Variants of a minibinder against a Bacillaceae helix-turn-helix protein

The starting design was a 93-residue helical minibinder that lay against its target, a helix-turn-helix protein from Bacillaceae, mainly along the binder's third helix. All structures and binding effects described here are model predictions, and experiments might show something different.

Target sequence: MEKETFKAIRLYLGMSQLKYSEYLGVAQSTVSKIEAGNRGVSDVIRAKIAMKFEPTEEFMDYLERSKKLAI

Starting binder sequence: SPSHLSPEERAKRAKELAVEVTRAKAERAEVVAKAGPNLSPEANKRIREIGIPGSRAGVEYYAIIIADSKDPEIKEKMRRLRDKFRFLLYLLQ

Predicted structure:
């Protein structure tokens, strides 16, 4: 998972970095480091997002469109 | 494409897809349970090999259910489930 996608999920949920860290059950510094590009998104964090996040159609359309444009 | 299938063909396809989704979920859960909190590169590869076809099957399954439903509230609930599988597919690729 790219840092831009990790941040996009937080912004879509309308969360501060602190609230997002509570939502994911991780330290706030982990969220800030990932979004700054100083840490990757671990398999554990991906699994937590996969379990907790329920995307809308609009978010999935955005995400798939962004992937095509990154070519 | 669901649009090219008769009602009977869509029903048969949906049953096959439901079986694949159920099997992929169970197999992925077994890999995760055996691997514990630290997933090896091999476990991650197995999760993708199982999960990508399973998530594609989930997207197609709910696309059929949405197309065949007449109730807007049911359509909306099924779109959320389809979009969950779209997200899972994105994460695994």
């Amino acid at each position: 998972m790219e840092k831009e996608t990790f941040k996009a999920i937080r912004l879509y949920l309308g969360m501060s970095q602190l609230k997002y860290s509570e939502y994911l059950g991780v330290a706030q510094s982990t969220v800030s480091k990932i979004e700054a590009g100083n840490r990757g998104v671990s398999d554990v964090i991906r699994a937590k997002i996969a379990m907790k996040f329920e995307p809308t159609e609009e978010f999935m359309d955005y995400l798939e469109r962004s992937k095509k444009l990154a070519i | 494409s669901p649009s090219h299938l008769s009602p009977e063909e869509r029903a048969k396809r949906a049953k096959e897809l439901a079986v694949e989704v159920t099997r992929a979920k169970a197999e992925r859960a077994e890999v995760v349970a055996k691997a514990g909190p630290n997933l090896s590169p091999e476990a991650n590869k197995r999760i993708r090999e199982i999960g990508i076809p399973g998530s594609r099957a989930g997207v197609e399954y709910y696309a059929i259910i949405i197309a065949d439903s007449k109730d807007p509230e049911i359509k909306e609930k099924m779109r959320r489930l389809r979009d969950k599988f779209r997200f899972l597919l994105y994460l695994l690729q």

On helix 3, the binder's Phe87 sat in a hydrophobic pocket formed by target Ile9, Ile49, Phe53, Pro55, Met60 and Leu63. Binder Tyr90 rested on target Thr5 and Leu63 and hydrogen-bonded to Thr5, while Leu91 lay against target Ala50. Polar contacts flanked this patch: binder Arg82 formed a salt bridge with target Glu57, and Arg86 with target Asp61 and Glu64. Binder Asp83 hydrogen-bonded to the target backbone at Glu57, and Lys84 did so at Ala50 and Phe53. From helix 2, binder Asn44 made a hydrogen bond to target Asp43.

The starting design served as the current lead until a variant displaced it. Every substitution below was made in the binder, on the current lead of the time.

The first variant combined K84Q with Y90L and was inferior by the score. Lys84 had bonded to the target backbone, and Tyr90 had offered both a ring and a hydroxyl to target Thr5. Glutamine lacks the charge and leucine the ring and hydroxyl, so either loss may have mattered, but the variant could not be placed reliably on the target.

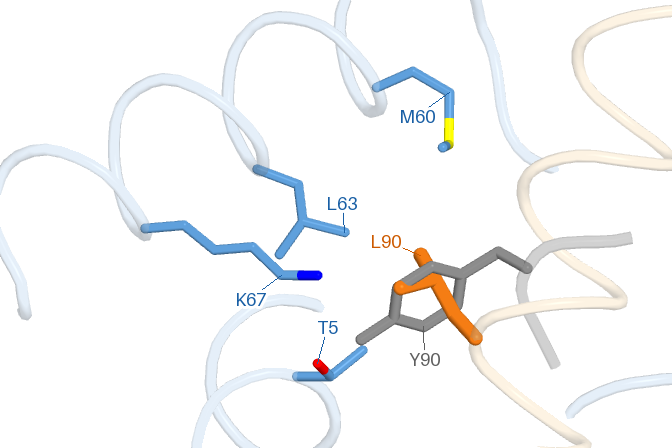
Y90L beside target Thr5, Met60, Leu63 and Lys67, with the old side chain in gray, the new one in orange and target residues in blue. Dashes in these pictures mark polar contacts in a single prediction; the text follows the consensus of the predictions, so the two can differ.

R86L with L91M was also inferior by the score. Leucine could not keep the salt bridges from Arg86 to target Asp61 and Glu64, and methionine put a more flexible chain where Leu91 had met target Ala50. The modelled arrangement was too uncertain to show what either new residue did.

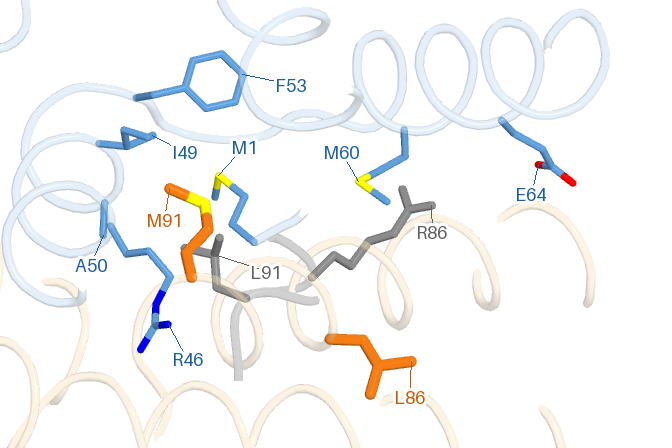
L91M and R86L, with target residues including Ile49, Ala50, Met60 and Glu64.

A variant carrying M78A and D83N was superior by the score. Asp83 had hydrogen-bonded to the backbone of target Glu57; Asn83 gave up that bond but lay against both Glu57 and Met60. Binder Arg80 gained a salt bridge to target Glu54, and Tyr90 reached target Lys67. Removing a negative charge beside an acidic stretch of the target plausibly helped. Position 78 made no lasting target contact in either form, although an indirect effect could not be excluded. Both substitutions were carried forward in the current lead.

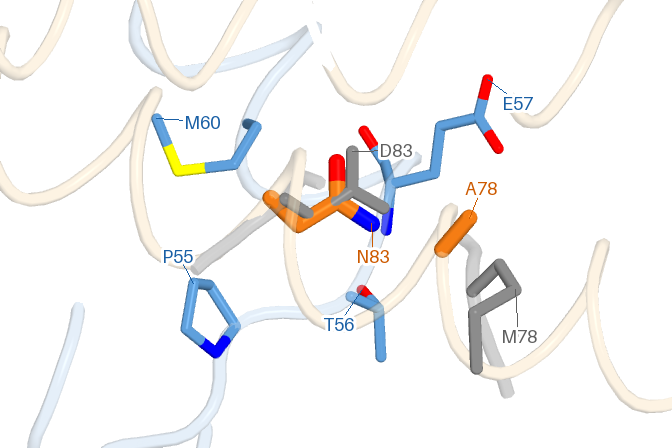
D83N and M78A, shown with target Pro55, Thr56, Glu57 and Met60.

Pairing F87Y with Y90F gave a variant far inferior to the current lead by the score. The pair added a hydroxyl to the ring that had occupied the target's hydrophobic pocket and removed the one that had bonded to target Thr5. No dependable structure emerged, so a mismatch of polarity at these sites remained an inference.

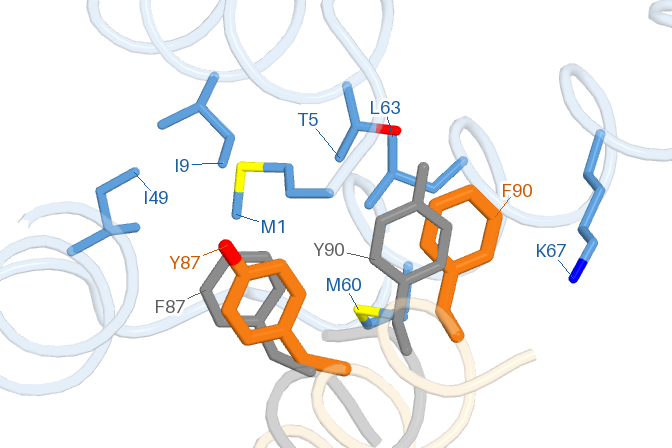
F87Y and Y90F among target residues including Thr5, Ile9, Ile49 and Leu63.

R86K together with F87I was likewise far inferior by the score. Lysine kept the charge of Arg86 but lacked the broad guanidinium group that had bridged target Asp61 and Glu64, and isoleucine offered the pocket less surface than phenylalanine. Where the new side chains settled was unclear.

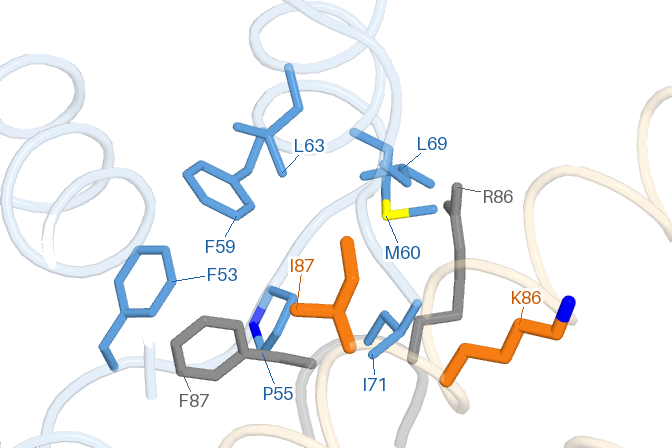
F87I and R86K, with target residues including Phe53, Pro55, Phe59 and Met60.

By the score, R48E with R86L was far inferior. Binder Arg48 had stood near the like charge of target Arg46, so glutamate might have eased a repulsion. Any such benefit was perhaps outweighed by losing the Arg86 salt bridges, though the prediction gave no trustworthy geometry to check this against.

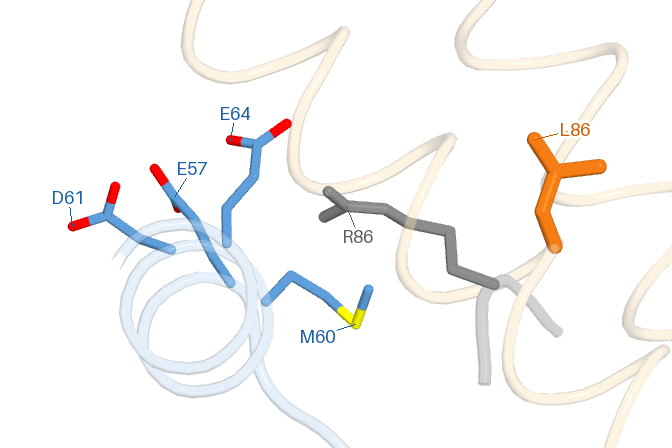
R86L next to target Glu57, Met60, Asp61 and Glu64.

The variant with R86W and Q93Y proved far inferior by the score. Tryptophan put a bulky, uncharged ring where arginine had paired with the target's acidic side chains, while Gln93, at the binder's end, had only grazed target Lys67. Position 86 thus had more contacts to lose, but the new complex was too uncertain to assign the cause.

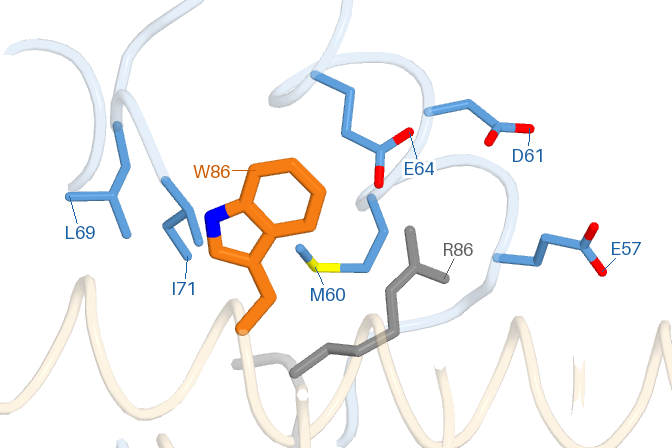
R86W with target Glu57, Met60, Asp61, Glu64, Leu69 and Ile71.

F87Y, this time with Y90V, was far inferior by the score. Tyr87 hydrogen-bonded to the backbone of target Ile49 and lay against Ala50, Pro55, Phe59 and Met60, giving up the packing that Phe87 had with Ile9, Phe53 and Leu63. Val90 only brushed the target surface that tyrosine had covered. Binder Asn44 gained some contact with target Asp43, but neither this nor the new hydrogen bond appeared to repay the lost packing.

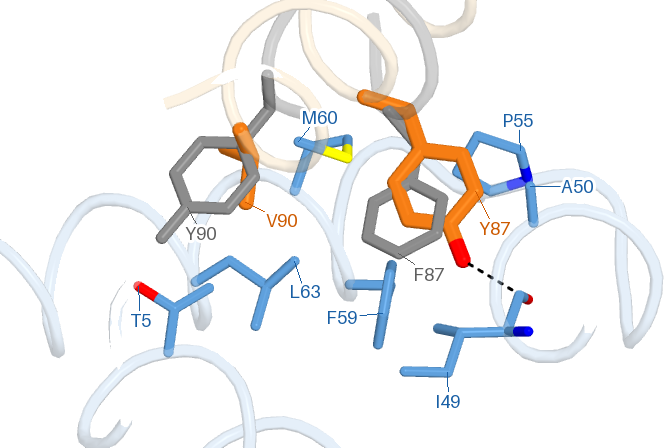
F87Y and Y90V, with target residues including Thr5, Ile49, Pro55 and Met60.

Combining Y90S and L91F left the design far inferior by the score. Serine has a hydroxyl but was probably too short to replace Tyr90 across target Thr5, Leu63 and Lys67. Phenylalanine may also have crowded the site by target Met1 and Ala50 where Leu91 had fitted. The variant had no reliable placement to support either reading.

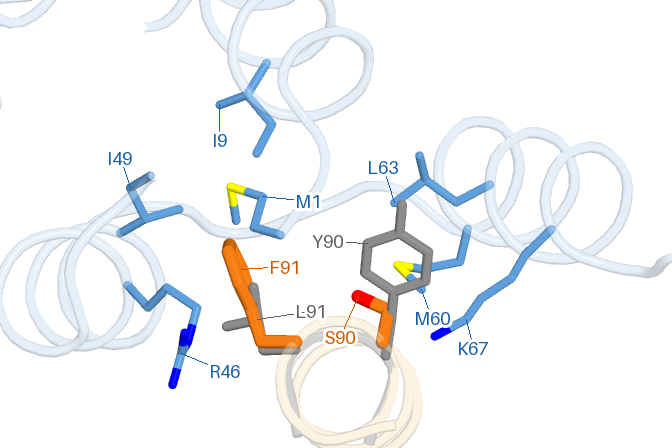
L91F and Y90S, with the variant laid onto the earlier design's pose, near target residues including Met1, Ile49, Leu63 and Lys67.

N83D with Y90L came out far inferior by the score. It restored the negative charge beside target Glu57 and removed the tyrosine that had bonded to target Thr5. Both changes were plausible costs, although the new contacts could not be read with confidence.

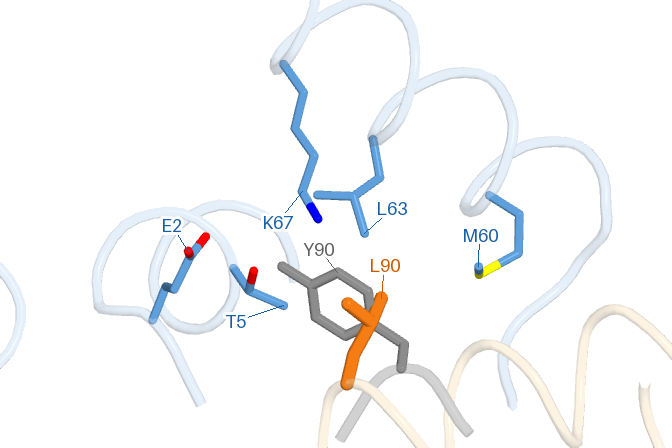
Y90L beside target Glu2, Thr5, Met60, Leu63 and Lys67.

The substitutions F87K and L91Y made a variant that was far inferior by the score. Lysine in place of Phe87 would have had to bury a charge in the target's hydrophobic pocket or leave it empty, and tyrosine was larger and more polar than the leucine that had met target Met1 and Ala50. No convincing binding arrangement was predicted.

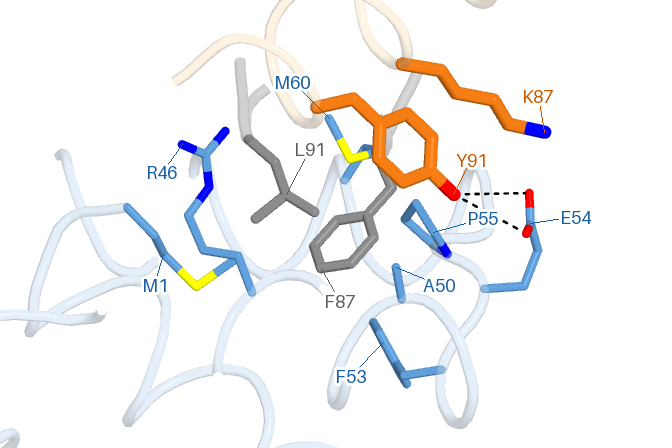
F87K and L91Y, with target residues including Met1, Ala50, Phe53 and Pro55.

With Y90A and Q93M, the design was inferior by the score. Ala90 lost the hydrogen bond to target Thr5 and scarcely reached Leu63 and Lys67, while Met93 did not hold even the light contact that glutamine had with target Lys67. Binder Leu91 picked up target Arg46, apparently too little to make up for the missing ring.

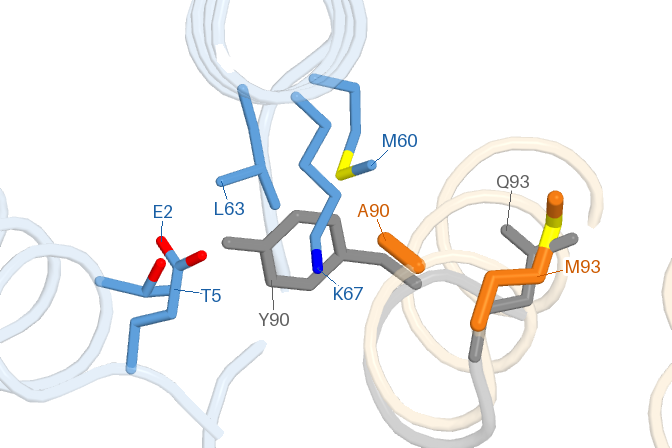
Y90A and Q93M with target Glu2, Thr5, Met60, Leu63 and Lys67.

N44K with F87I was about level with the current lead by the score and was not kept. Lys44 lost the faint contact with target Asp43, and Ile87 covered a smaller part of the target's pocket, at Pro55, Phe59 and Met60. The binder also lost the Asn83 contact with target Glu57, the Arg86 bridge to target Asp61 and the Tyr90 bond to target Thr5. However, binder Arg28 and Val32 now met target Asp43, Arg28 through a salt bridge, and these gains may have compensated. Isoleucine at 87 was therefore tolerable in this pairing, though it had fared badly alongside R86K.

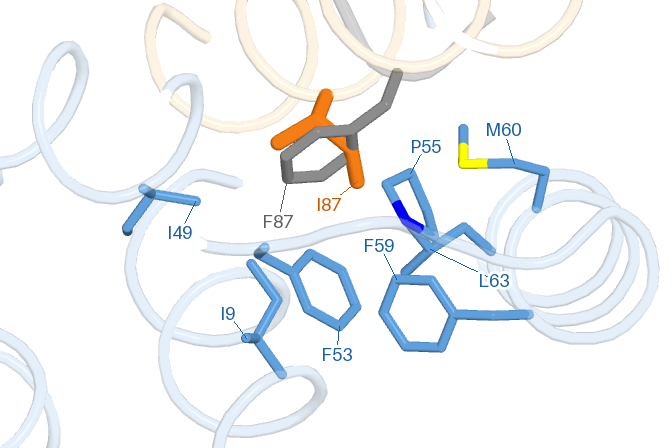
F87I among target Ile9, Ile49, Phe53, Pro55, Phe59, Met60 and Leu63.

R80K and L88F together left the score essentially unchanged, and the current lead stayed. The salt bridge from Arg80 to target Glu54 dwindled to a glancing contact with lysine, whereas Phe88 settled on target Ala50, which leucine had hardly reached. The loss and the gain may have cancelled, or neither may have mattered much.

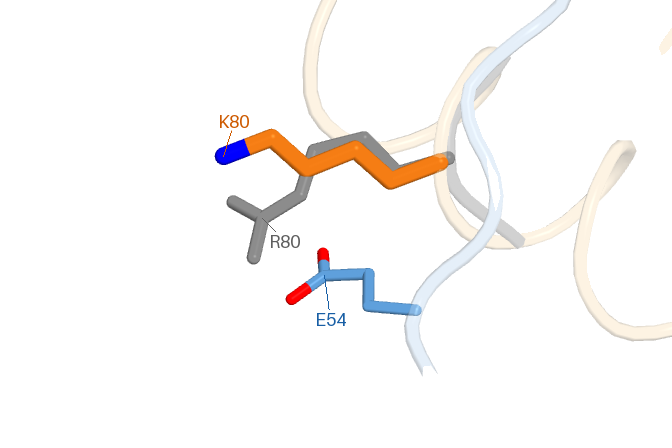
R80K beside target Glu54.

The variant bearing N44A and K84R was far superior by the score. In the current lead, Asn44 had only skimmed target Asp43, and Lys84 had only skimmed target Ala50. Now the binder shifted its seat, with Ala44 tucked against target Asp43 and Val44, and Arg84 lying along target Glu54 in a salt bridge. Helix 2 became more involved, as binder Pro41, Ile47 and Val59 met target Val44, Ala47 and Ile71, respectively. In exchange, Arg80 lost its bridge to target Glu54, Asn83 its packing on target Glu57, and Arg86 its packing on target Met60. The small alanine probably let helix 2 approach while arginine took over the pairing with Glu54, but their shares could not be separated. This variant became the current lead.

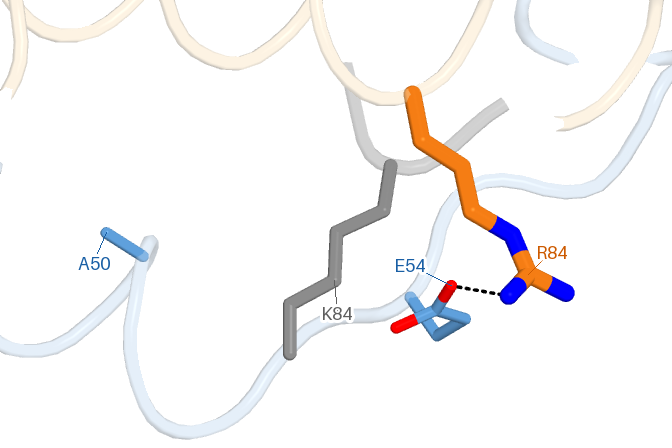
K84R with target Ala50 and Glu54.

Against that lead, L39P with R46K was far inferior by the score. Binder Leu39, in a loop, had lightly touched target Val44, Ala47 and Met51; proline held no steady contact, and neither did either residue at binder position 46. Binder Pro41 and Ala44 came away from the target, although Asn83 and Arg86 regained earlier contacts with target Glu57, Met60 and Asp61. Proline's restricted backbone may have reshaped the loop and displaced the start of helix 2.

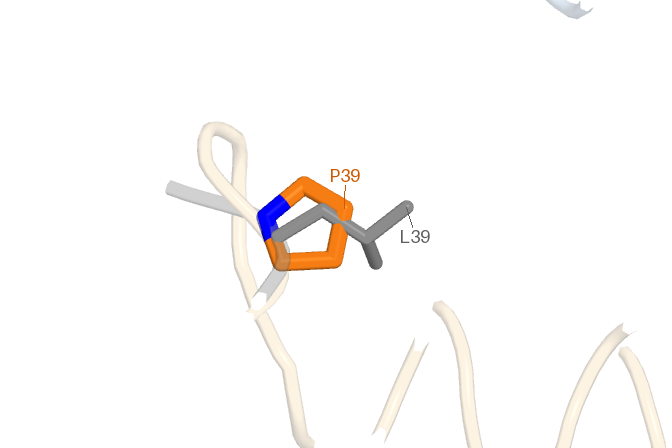
L39P, with the old binder laid onto the new pose and no target residue near enough to be drawn.

R84K plus Y90F was inferior by the score. Lys84 made only slight contact with target Glu54 and lost the salt bridge. Tyr90 in the current lead had hydrogen-bonded to target Glu2 and Thr5; Phe90 lay against target Thr5, Leu63, Lys68 and Leu69 but could form neither bond. The result suggested value in arginine's reach, tyrosine's hydroxyl or both.

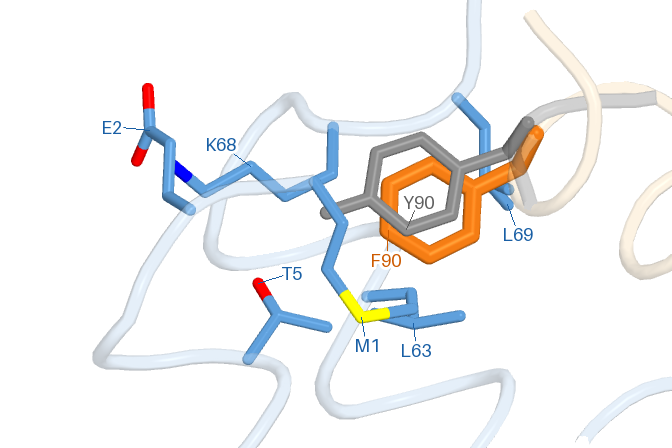
Y90F among target Met1, Glu2, Thr5, Leu63, Lys68 and Leu69.

A44N combined with I64E was far inferior by the score. Asn44 again merely brushed target Asp43, and the binder shifted, losing the contacts of Pro41, Ile47 and Val59 and recovering the older ones of Arg80, Asn83 and Arg86. Because Arg84 was still present, this supported the idea that the closer seating of helix 2 needed a small residue at 44. Binder position 64 had no steady target contact in either form, but a charge there could have disturbed the binder's own fold.

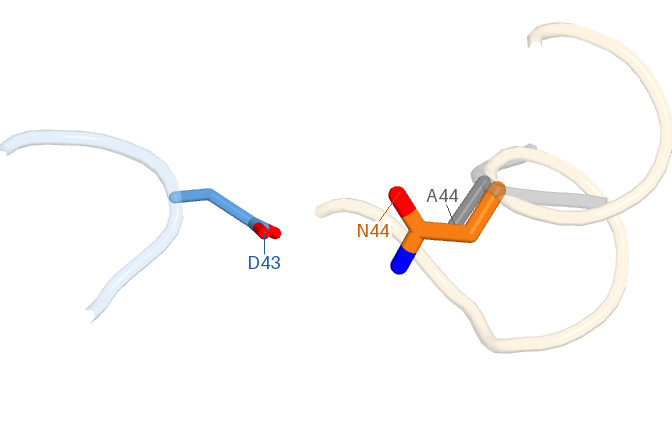
A44N beside target Asp43, with the old binder laid onto the new pose.

A variant with P53A and A67P was inferior by the score. Neither of these helix 2 positions held a target contact before or after, so direct contacts did not explain the result. Elsewhere, binder Pro41 and Ile47 parted from target Val44 and Ala47, while Leu92 gained target Arg46. Moving a proline may have altered the bend of the helix.

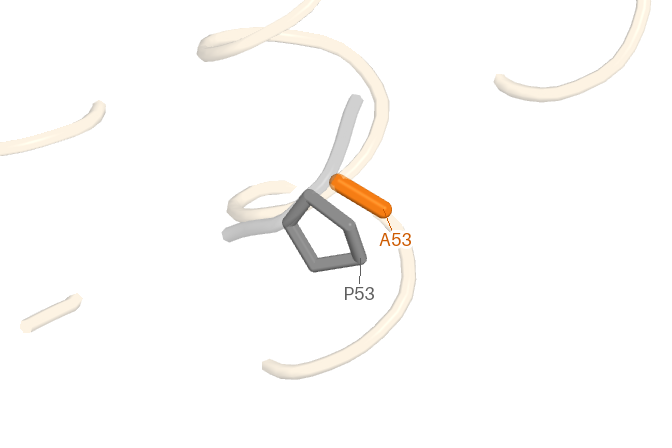
P53A, with no target residue close enough to be drawn.

The best design overall carried N44A, M78A, D83N and K84R. It was far superior to the starting design by the score, and its interface was predicted with confidence.

Final binder sequence: SPSHLSPEERAKRAKELAVEVTRAKAERAEVVAKAGPNLSPEAAKRIREIGIPGSRAGVEYYAIIIADSKDPEIKEKARRLRNRFRFLLYLLQ

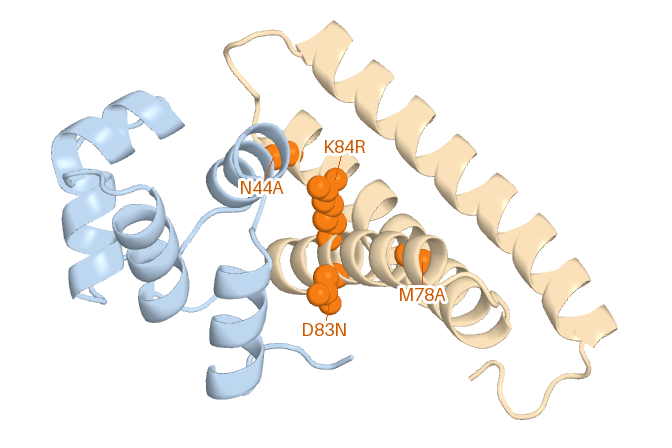
The whole final complex, with the target in pale blue, the binder in pale orange and the side chains that differ from the start as orange spheres.

For this target, the predictions favored a hydrophobic center on binder helix 3. Phe87 lay against target Phe53, Pro55, Phe59, Met60 and Leu63, and Leu91 against target Met1, Arg46, Ile49 and Ala50. Tyr90 combined ring packing with hydrogen bonds to target Glu2 and Thr5. Around that center they favored positive or neutral polar side chains facing the target's acidic residues: Arg84 for target Glu54, Arg79 and Asn83 for target Glu57, and Arg86 for target Glu64. On helix 2, a small Ala44 went with closer packing against target Asp43, Val44 and Ala47.

The predictions disfavored variants that replaced binder Arg86, Tyr90 or Leu91, put a hydroxyl or a charge at 87, or introduced proline at 39 or 67. Isoleucine at 87 was tolerated only in a variant that gained contacts elsewhere. Since all substitutions came in pairs, these preferences were inferences, best supported where different variants at the same position agreed.